# Mutating a minibinder against a Sphingomonas lacunae cell wall hydrolase

Target, the cell wall hydrolase: MTPPSIPFPPASSETQLVIRHDSLAALVAATPHREPEDNDLRCLATGVYFESRGEPLDGQLAVANVILNRASSGRFASSACAVLTQPGQFSFVRRGVIPSPSTSAAWRAAVAVARIAREEQWHSPAPGALFFHARHVSPGWARPVVARLGNHIFYR

Starting binder: MKIKDFYDKDLKERKKIAKELGEKKFVKEFKKWVKEKGPNEALLSLDDKELEEKLKEIYKWHLKQQ

Predicted structure:
Amino acid sequence: MTPPSIPFPPASSETQLVIRHDSLAALVAATPHREPEDNDLRCLATGVYFESRGEPLDGQLAVANVILNRASSGRFASSACAVLTQPGQFSFVRRGVIPSPSTSAAWRAAVAVARIAREEQWHSPAPGALFFHARHVSPGWARPVVARLGNHIFYR
Amino acid sequence: MKIKDFYDKDLKERKKIAKELGEKKFVKEFKKWVKEKGPNEALLSLDDKELEEKLKEIYKWHLKQQ
């Protein structure tokens, strides 16, 4: 009665179960961080980076979803790049120029978050949100609050 | 013609509102709205001159929408 020897495939066979992601952090870690393949993804990731770097990942995902929700809403410009360049909406965009973020851990996280958002790989932390602001800003909006995530409050 | 709910309207309605006000009134009303609602994001970080220039840009952008 020798226990099964597992110096090789049997243990691997046992782990052929589909790997699920039990957290957004695990999903982000498993998502490619390489440079965006297309301009739409690059614009989306850039928006996440400048608006939410240093925020918790669900806050970053919520920002990505705001940009995507705007692009599909008919109430804003109709692509991620156009949403970012709509005048008066994103202060990091000056004269219609979307800057290129420097390579960093924050940039790589923003890229992964943007992929997750565009491919709808995680539930929205702020369902249907179209607006957000930092907690220390008091714009007095009469919109429904959808979520409070990190230092941001998200609204429909 | 109230500016306070401007971003709740679709682009066609926003264009109509902007046309009805004209640039001077649009900028004046929007600037008043920004200042009365307290600080908010991109617009409240601008000084008065920068804010007026940006509001003219916002006005012209909306007139160009289909």

Every structure and every effect on binding described here is a computational prediction, not a measurement.

## Trial 1: aspartate 8 to glutamate, leucine 11 to alanine, proline 39 to arginine

With these mutations, the binder is predicted to bind far more weakly than the baseline, meaning the best design so far. In the baseline, its loop residue Asp8 forms salt bridges with the target's Arg75 and Arg143, while Leu11, in helix 1, rests against Arg75. Pro39 has no stable contact but may stiffen its loop. The variant cannot be placed reliably, so the cause is uncertain.

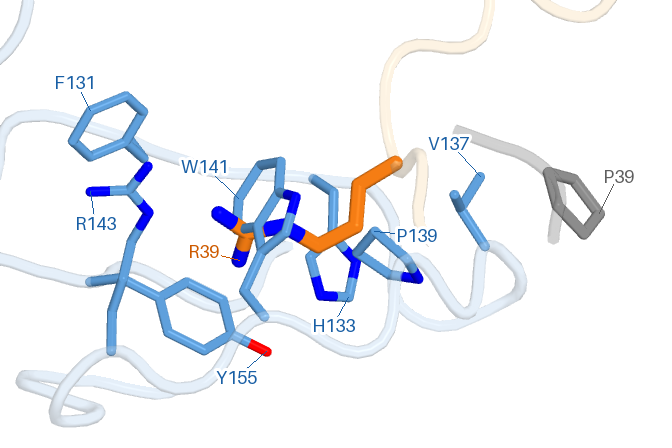
Proline 39 to arginine, overlaid on the baseline pose near Phe131, Trp141 and Arg143, with the old side chain gray, the new one orange and target residues blue. Here and below, any dashes link polar atoms that lie close in one sampled model; some don't hold up in repeat predictions, and the text doesn't count them.

## Trial 2: aspartate 8 to glutamate, lysine 37 to glutamate, leucine 43 to tyrosine

Compared with the baseline, these mutations are predicted to reduce affinity sharply. The binder's loop residues Lys37 and Leu43 only graze the target, at Ser138 to Gly140 and at Gly88 respectively. With no dependable model of the complex, the charge reversal, the added bulk and the longer acid all remain suspects.

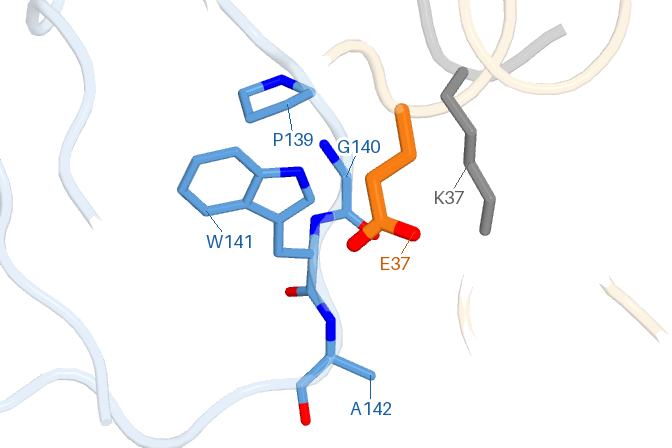
Lysine 37 to glutamate, overlaid on the baseline pose near the target's Pro139, Gly140 and Trp141.

## Trial 3: arginine 14 to glutamine, asparagine 40 to glutamine, alanine 42 to serine

The binder bearing these mutations is expected to stick to the target better than the baseline, and it becomes the new baseline. In helix 1, Gln14 keeps the hydrogen bond to the target's Arg75 backbone without placing a positive charge beside that arginine. In the binder's central loop, Gln40 reaches further than asparagine, packing against and hydrogen bonding to the target's Gln89. Ser42 still lies against the target's Ser91 and adds a hydrogen bond to the Gly88 backbone.

Elsewhere, the binder's Tyr7 and Leu11 gain contacts with Phe76 and the Gly74 backbone respectively. Less repulsion and better polar pairing plausibly both help, though no mutation is tested alone.

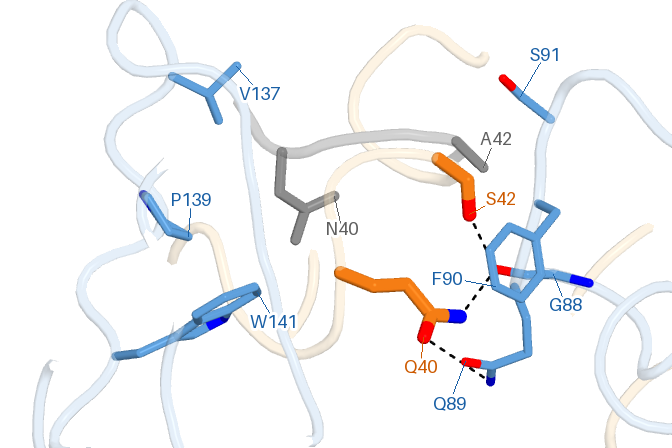
Alanine 42 to serine and asparagine 40 to glutamine beside the target's Gly88, Gln89 and Ser91.

## Trial 4: leucine 11 to methionine, glutamate 41 to valine, lysine 54 to valine

This binder is computed to bind about as strongly as the baseline, which is retained. Met11 reproduces leucine's contacts with the target's Gly74, Arg75 and Phe76. Val41 gives up glutamate's hydrogen bond to the target's Ala134 backbone but still packs against His133 and Val137 and adds Pro139, perhaps an even exchange. In helix 3, Val54 largely withdraws from the target's Gly88.

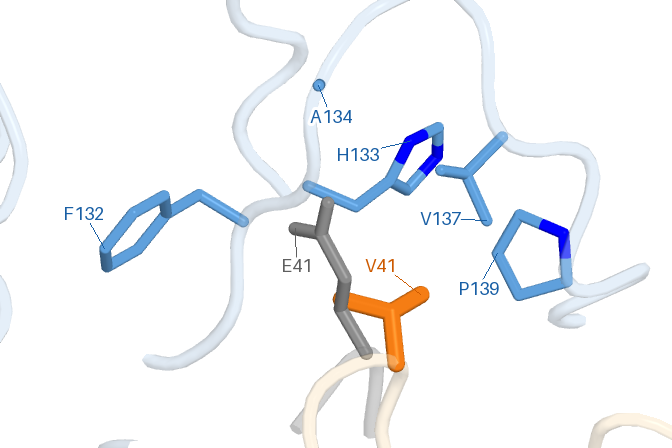
Glutamate 41 to valine near the target's His133, Ala134, Val137 and Pro139.

## Trial 5: tyrosine 7 to histidine, serine 42 to glutamate, leucine 43 to glutamine

Relative to the baseline, these mutations are predicted to lower affinity greatly, and no credible pose emerges. The binder's loop residue Tyr7 normally lies against the target's Phe76 and Phe131 and hydrogen bonds to Gln89, a span histidine may be too short to cover. Glutamate may also crowd the site of Ser42, while glutamine replaces the nonpolar Leu43 that now rests on the target's Gly88.

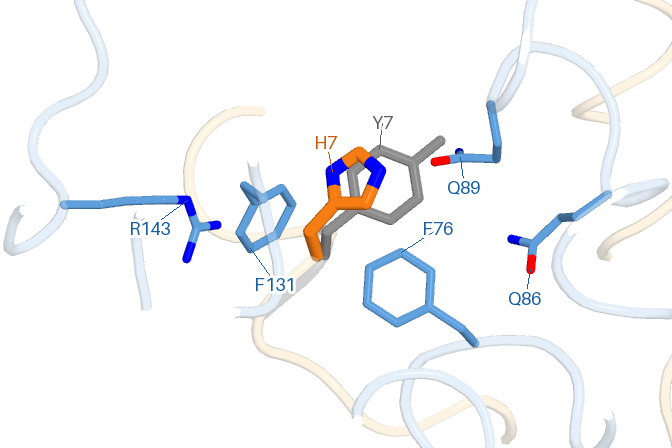
Tyrosine 7 to histidine, overlaid on the baseline pose near the target's Phe76, Gln89 and Phe131.

## Trial 6: lysine 37 to asparagine, glycine 38 to proline, lysine 54 to valine

The binder with these mutations is expected to hold the target better than the baseline, and all three are carried forward. Asn37 trades lysine's packing against the target's Ser138 and Pro139 for a hydrogen bond to the Gly140 backbone. Pro38 keeps glycine's backbone hydrogen bond to the target's Trp141 and adds packing against Pro139; its ring may also steady the loop. The binder's Ser42 gains contact with Phe90, and its Glu53 forms a salt bridge with Arg95.

Val54 again only brushes Gly88. Since it also appeared in the neutral trial 4, the loop mutations are the likelier contributors.

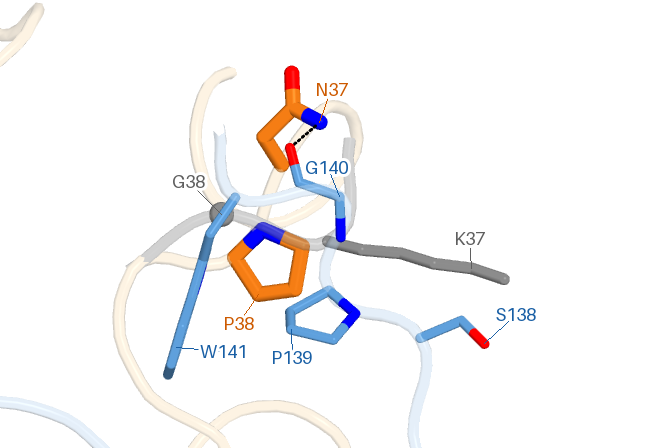
Lysine 37 to asparagine and glycine 38 to proline along the target's Ser138 to Trp141.

## Trial 7: aspartate 8 to phenylalanine, glutamine 14 to aspartate, glutamine 40 to methionine

This binder is predicted to bind more weakly than the baseline. Phe8 replaces the salt bridges with a backbone hydrogen bond to the target's Arg75, and the shorter Asp14 loses its bond to that residue. In the baseline, Gln40 hydrogen bonds to the target's Arg70 as well as Gln89. Met40 instead packs against these and against Phe76 and Phe131, which the binder's Tyr7 vacates. The new packing apparently fails to repay the losses.

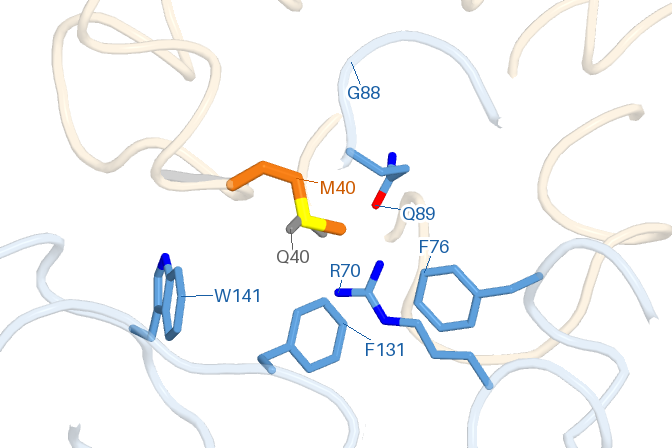
Glutamine 40 to methionine among the target's Arg70, Phe76, Gln89 and Phe131.

## Trial 8: proline 38 to glycine, glutamine 40 to leucine, histidine 62 to tyrosine

Compared with the baseline, these mutations are predicted to reduce affinity. Gly38 keeps the backbone bond to the target's Trp141 but has no side chain to lay against Pro139. Leu40 cannot make glutamine's hydrogen bonds and hardly meets the target. In helix 3, Tyr62 stays as peripheral as histidine, while the binder's Glu53 and Glu57 lose Arg95 and Pro87 respectively. The loop changes seem the likelier cause.

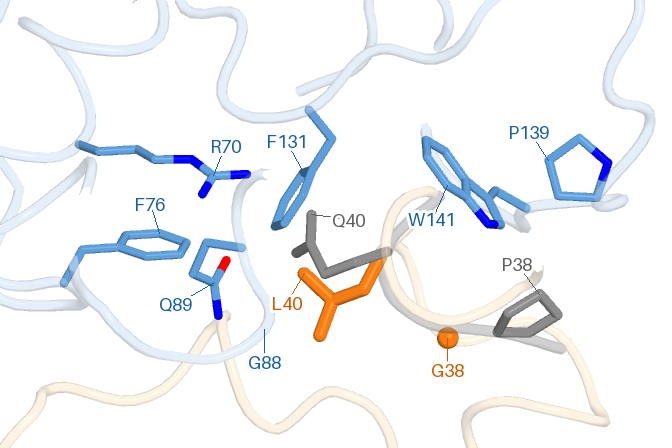
Glutamine 40 to leucine and proline 38 to glycine near the target's Arg70, Gln89, Pro139 and Trp141.

## Trial 9: glutamine 14 to arginine, glutamine 40 to alanine, serine 42 to alanine

The binder bearing these mutations is expected to stick far worse than the baseline. Both alanines still touch the target, but the hydrogen bonds to its Arg70, Gln89 and Gly88 disappear. Arg14 keeps the bond to the target's Arg75 backbone, yet the binder's Tyr7 and Leu11 lose Phe76. This roughly undoes trial 3 and supports the value of those three residues as a group.

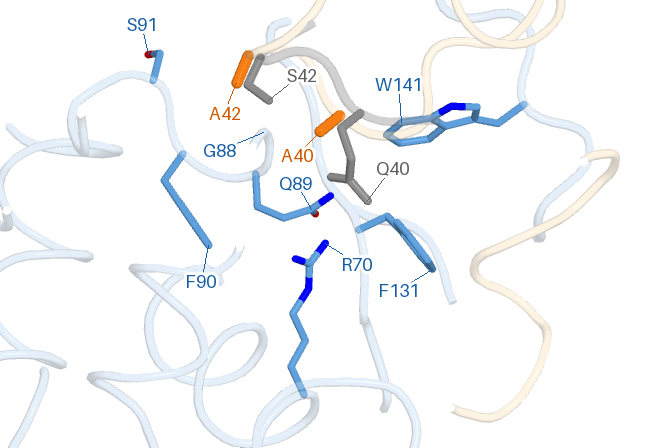
Serine 42 to alanine and glutamine 40 to alanine near the target's Arg70, Gly88, Gln89 and Ser91.

## Trial 10: proline 38 to asparagine, glutamine 40 to asparagine, serine 42 to alanine

This binder is computed to bind more weakly than the baseline. Asn38 preserves proline's contacts. Asn40 bonds to the target's Gly88 backbone, which Ala42 no longer can, but gives up Arg70 and Gln89, suggesting that the amide needs glutamine's reach. The binder's Glu53 also loses its salt bridge.

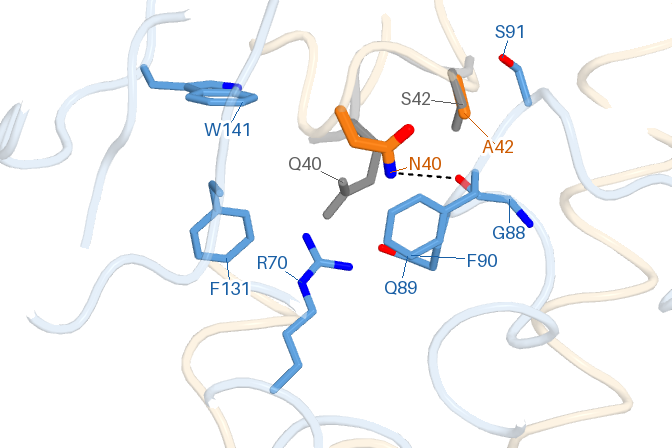
Serine 42 to alanine and glutamine 40 to asparagine near the target's Arg70, Gly88 and Gln89.

## Trial 11: lysine 9 to glutamate, leucine 11 to alanine, proline 39 to leucine

Against the baseline, these mutations are predicted to cut affinity steeply, leaving the pose unresolved. The binder's loop residues Lys9 and Pro39 have only glancing contacts, whereas Leu11 covers the target's Arg75 and Phe76. As in trial 1, lost bulk at position 11 cannot be separated from lost rigidity at 39.

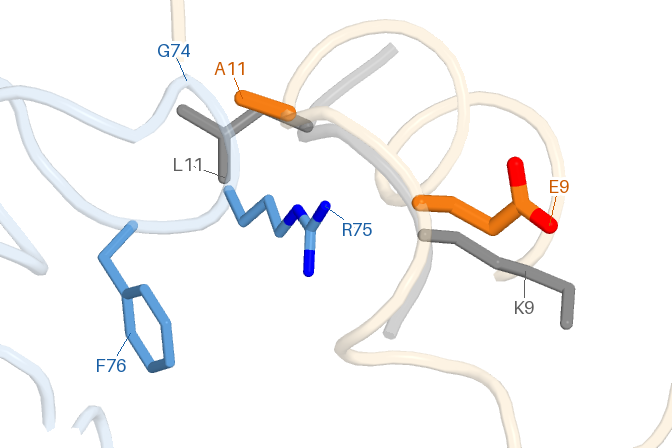
Leucine 11 to alanine and lysine 9 to glutamate, overlaid on the baseline pose near the target's Gly74, Arg75 and Phe76.

## Trial 12: proline 39 to glutamine, leucine 43 to glycine, glutamate 57 to tyrosine

The binder carrying these mutations is expected to hold the target much less well than the baseline, and it has no reliable pose. Removing proline and adding glycine could loosen the central loop. Gly43 also lacks the side chain that rests on the target's Gly88, and Tyr57 brings a bulky ring to where glutamate meets Pro87.

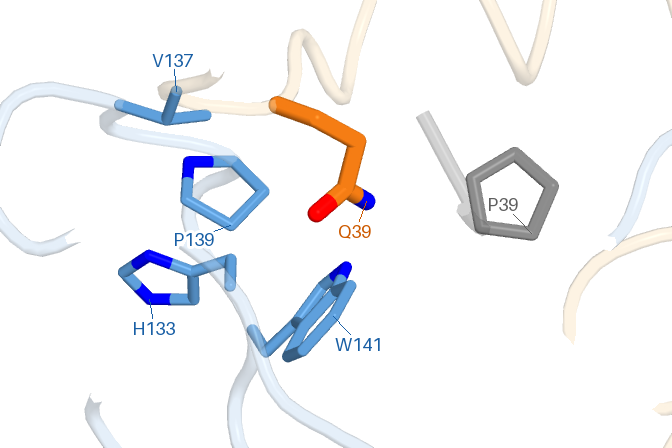
Proline 39 to glutamine, overlaid on the baseline pose near the target's Val137, Pro139 and Trp141.

## Trial 13: aspartate 8 to glutamate, leucine 43 to alanine, glutamate 57 to aspartate

This binder is predicted to bind far more weakly than the baseline. Glu8 keeps the salt bridges and Asp57 still meets the target's Pro87, but Ala43 loses contact. Its neighbors change too: Ser42 loses the target's Gly88, and Glu41 exchanges His133 and Ala134 for a hydrogen bond to His136. Leu43 may therefore help position the loop.

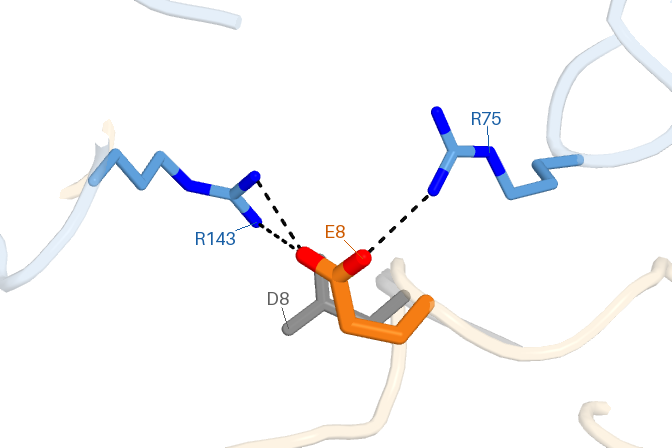
Aspartate 8 to glutamate beside the target's Arg75 and Arg143.

## Trial 14: tyrosine 7 to glutamate, glutamate 53 to glutamine, glutamate 57 to tryptophan

Compared with the baseline, these mutations are predicted to reduce affinity severely. Glu7 would put a charge against the target's Phe76 and Phe131, Gln53 cannot form a salt bridge with Arg95, and Trp57 could crowd Pro87. Without a trustworthy pose, these remain conjectures.

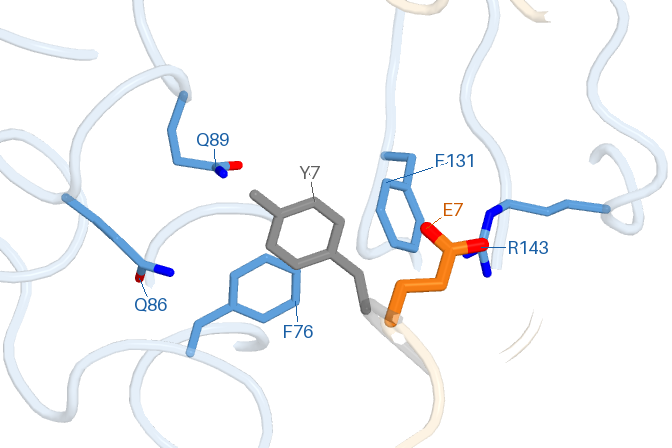
Tyrosine 7 to glutamate, overlaid on the baseline pose near the target's Phe76, Gln89 and Phe131.

## Trial 15: aspartate 8 to glycine, aspartate 10 to alanine, glutamate 53 to aspartate

The binder bearing these mutations is expected to stick worse than the baseline. Gly8 forfeits the salt bridges to the target's Arg75 and Arg143, and the shorter Asp53 no longer reaches Arg95. Loop position 10 remains marginal. The binder's Asp5 pairs with Arg143 instead, which may soften the loss.

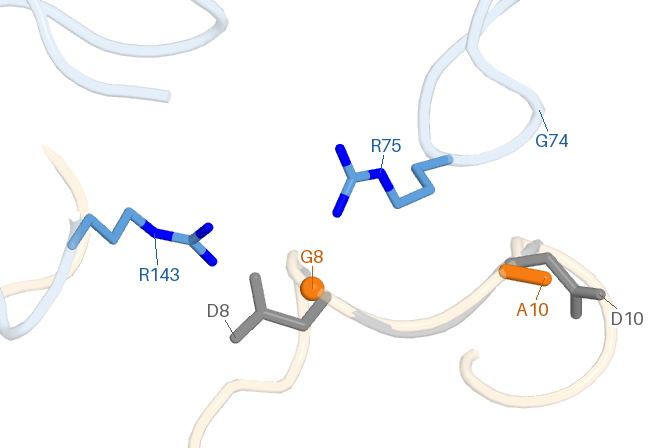
Aspartate 8 to glycine and aspartate 10 to alanine near the target's Gly74, Arg75 and Arg143.

## Trial 16: leucine 11 to isoleucine, proline 39 to glutamine, glutamate 41 to aspartate

This binder is computed to bind much more weakly than the baseline. Ile11 stays against the target's Phe76 but leaves Arg75, and Asp41 keeps His133 but loses Val137 and Ala134. Gln39 makes little contact, and the Glu53 salt bridge disappears. Even conservative substitutions seem able to disturb this fit.

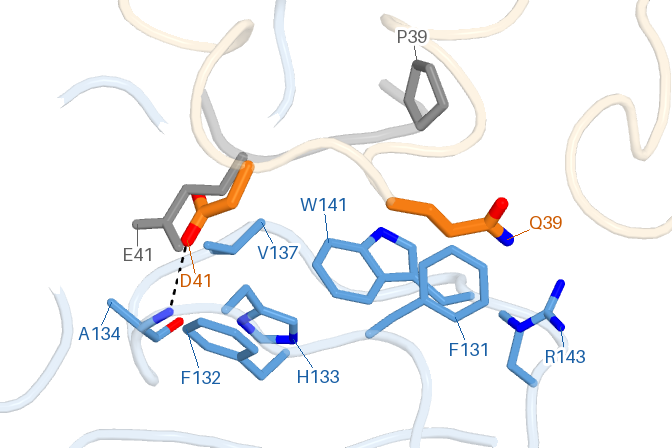
Glutamate 41 to aspartate and proline 39 to glutamine near the target's Phe131, His133, Ala134 and Val137.

## Trial 17: aspartate 10 to asparagine, proline 38 to aspartate, glutamate 41 to aspartate

Relative to the baseline, these mutations are predicted to lower affinity greatly. Asn10 remains peripheral, but Asp38 loses the bond to the target's Trp141 and most contact with Pro139. Asp41 again retains only His133, and the binder's Glu53 loses Arg95. A poorer fit of the central loop is the probable explanation.

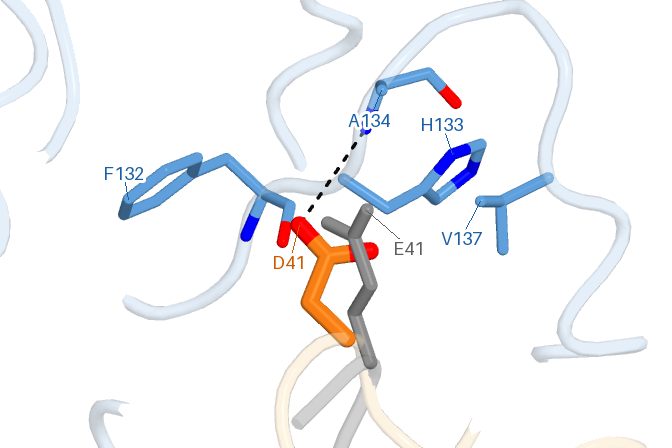
Glutamate 41 to aspartate near the target's His133, Ala134 and Val137.

## Trial 18: aspartate 8 to glutamate, glutamate 41 to aspartate, isoleucine 58 to valine

The binder with these mutations is expected to hold the target far less well than the baseline. Each mutated position keeps its partners, including Val58 in helix 3 against the target's Pro87. The losses lie elsewhere, as the binder's Tyr7, Ser42 and Glu53 part from Phe131, Phe90 and Arg95 respectively. Small changes in side-chain length may shift the whole binder.

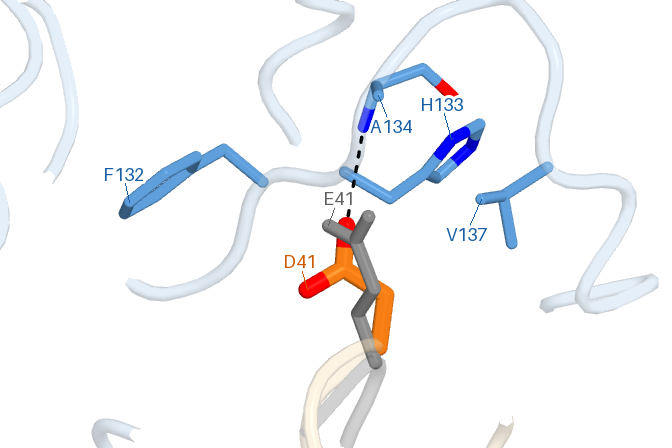
Glutamate 41 to aspartate beside the target's Phe132, His133, Ala134 and Val137.

## Trial 19: lysine 9 to glutamate, glutamate 41 to glutamine, glutamate 53 to leucine

This binder is predicted to bind far more weakly than the baseline. Gln41 keeps glutamate's contacts, Glu9 only skims the target's Arg75, and Leu53 loses the salt bridge to Arg95. Milder declines also involve losing that bridge, so the contacts do not fully explain this one.

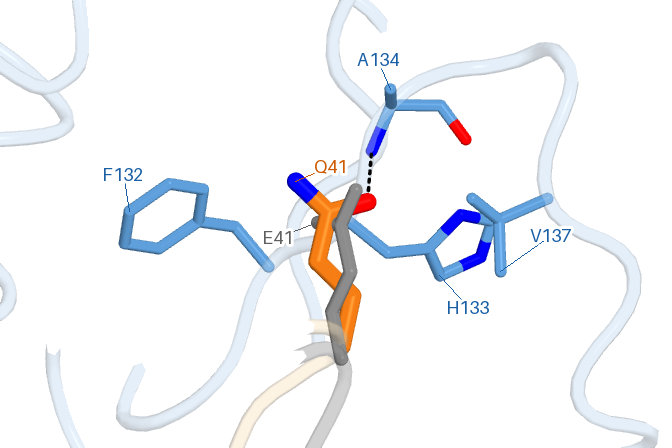
Glutamate 41 to glutamine near the target's His133, Ala134 and Val137.

## The final design

The best design comes from trial 6 and combines its mutations with those of trial 3. It has a confidently modelled interface and is predicted to bind far better than the starting binder.

Final binder: MKIKDFYDKDLKEQKKIAKELGEKKFVKEFKKWVKENPPQESLLSLDDKELEEVLKEIYKWHLKQQ

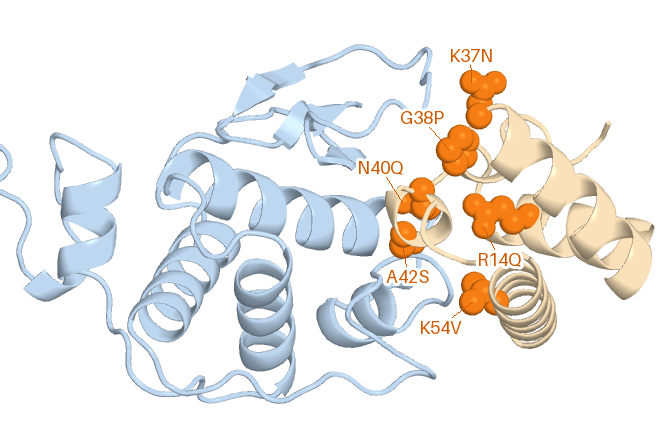
The final complex, with the target pale blue, the binder pale orange and the mutated side chains shown as orange spheres.

## What this target wants from a binder

Around the target's Arg75 and Phe76, the predictions favor an aromatic, hydrogen-bonding tyrosine at binder position 7, aspartate at 8 to pair with Arg75 and Arg143, leucine or methionine at 11, and neutral glutamine at 14.

In the central loop, they favor Asn37 and Pro38 against the target's Pro139 to Trp141, Gln40 reaching Arg70 and Gln89, and a small hydroxyl at 42 for the Gly88 backbone. Position 41 appears to accept glutamate or valine against His133 and Val137. In helix 3, the binder's Glu53 pairs with Arg95, while Glu57, Ile58 and Trp61 pack around the target's Pro87.

The predictions argue against nonpolar or shorter residues at 40, aspartate at 38 or 41, alanine at 11 and glutamate at 8. They also discourage replacing Tyr7, Pro39 or Leu43, since every such variant fares far worse, even though Pro39 scarcely touches the target. Because the mutations always come in groups, each of these preferences is an inference.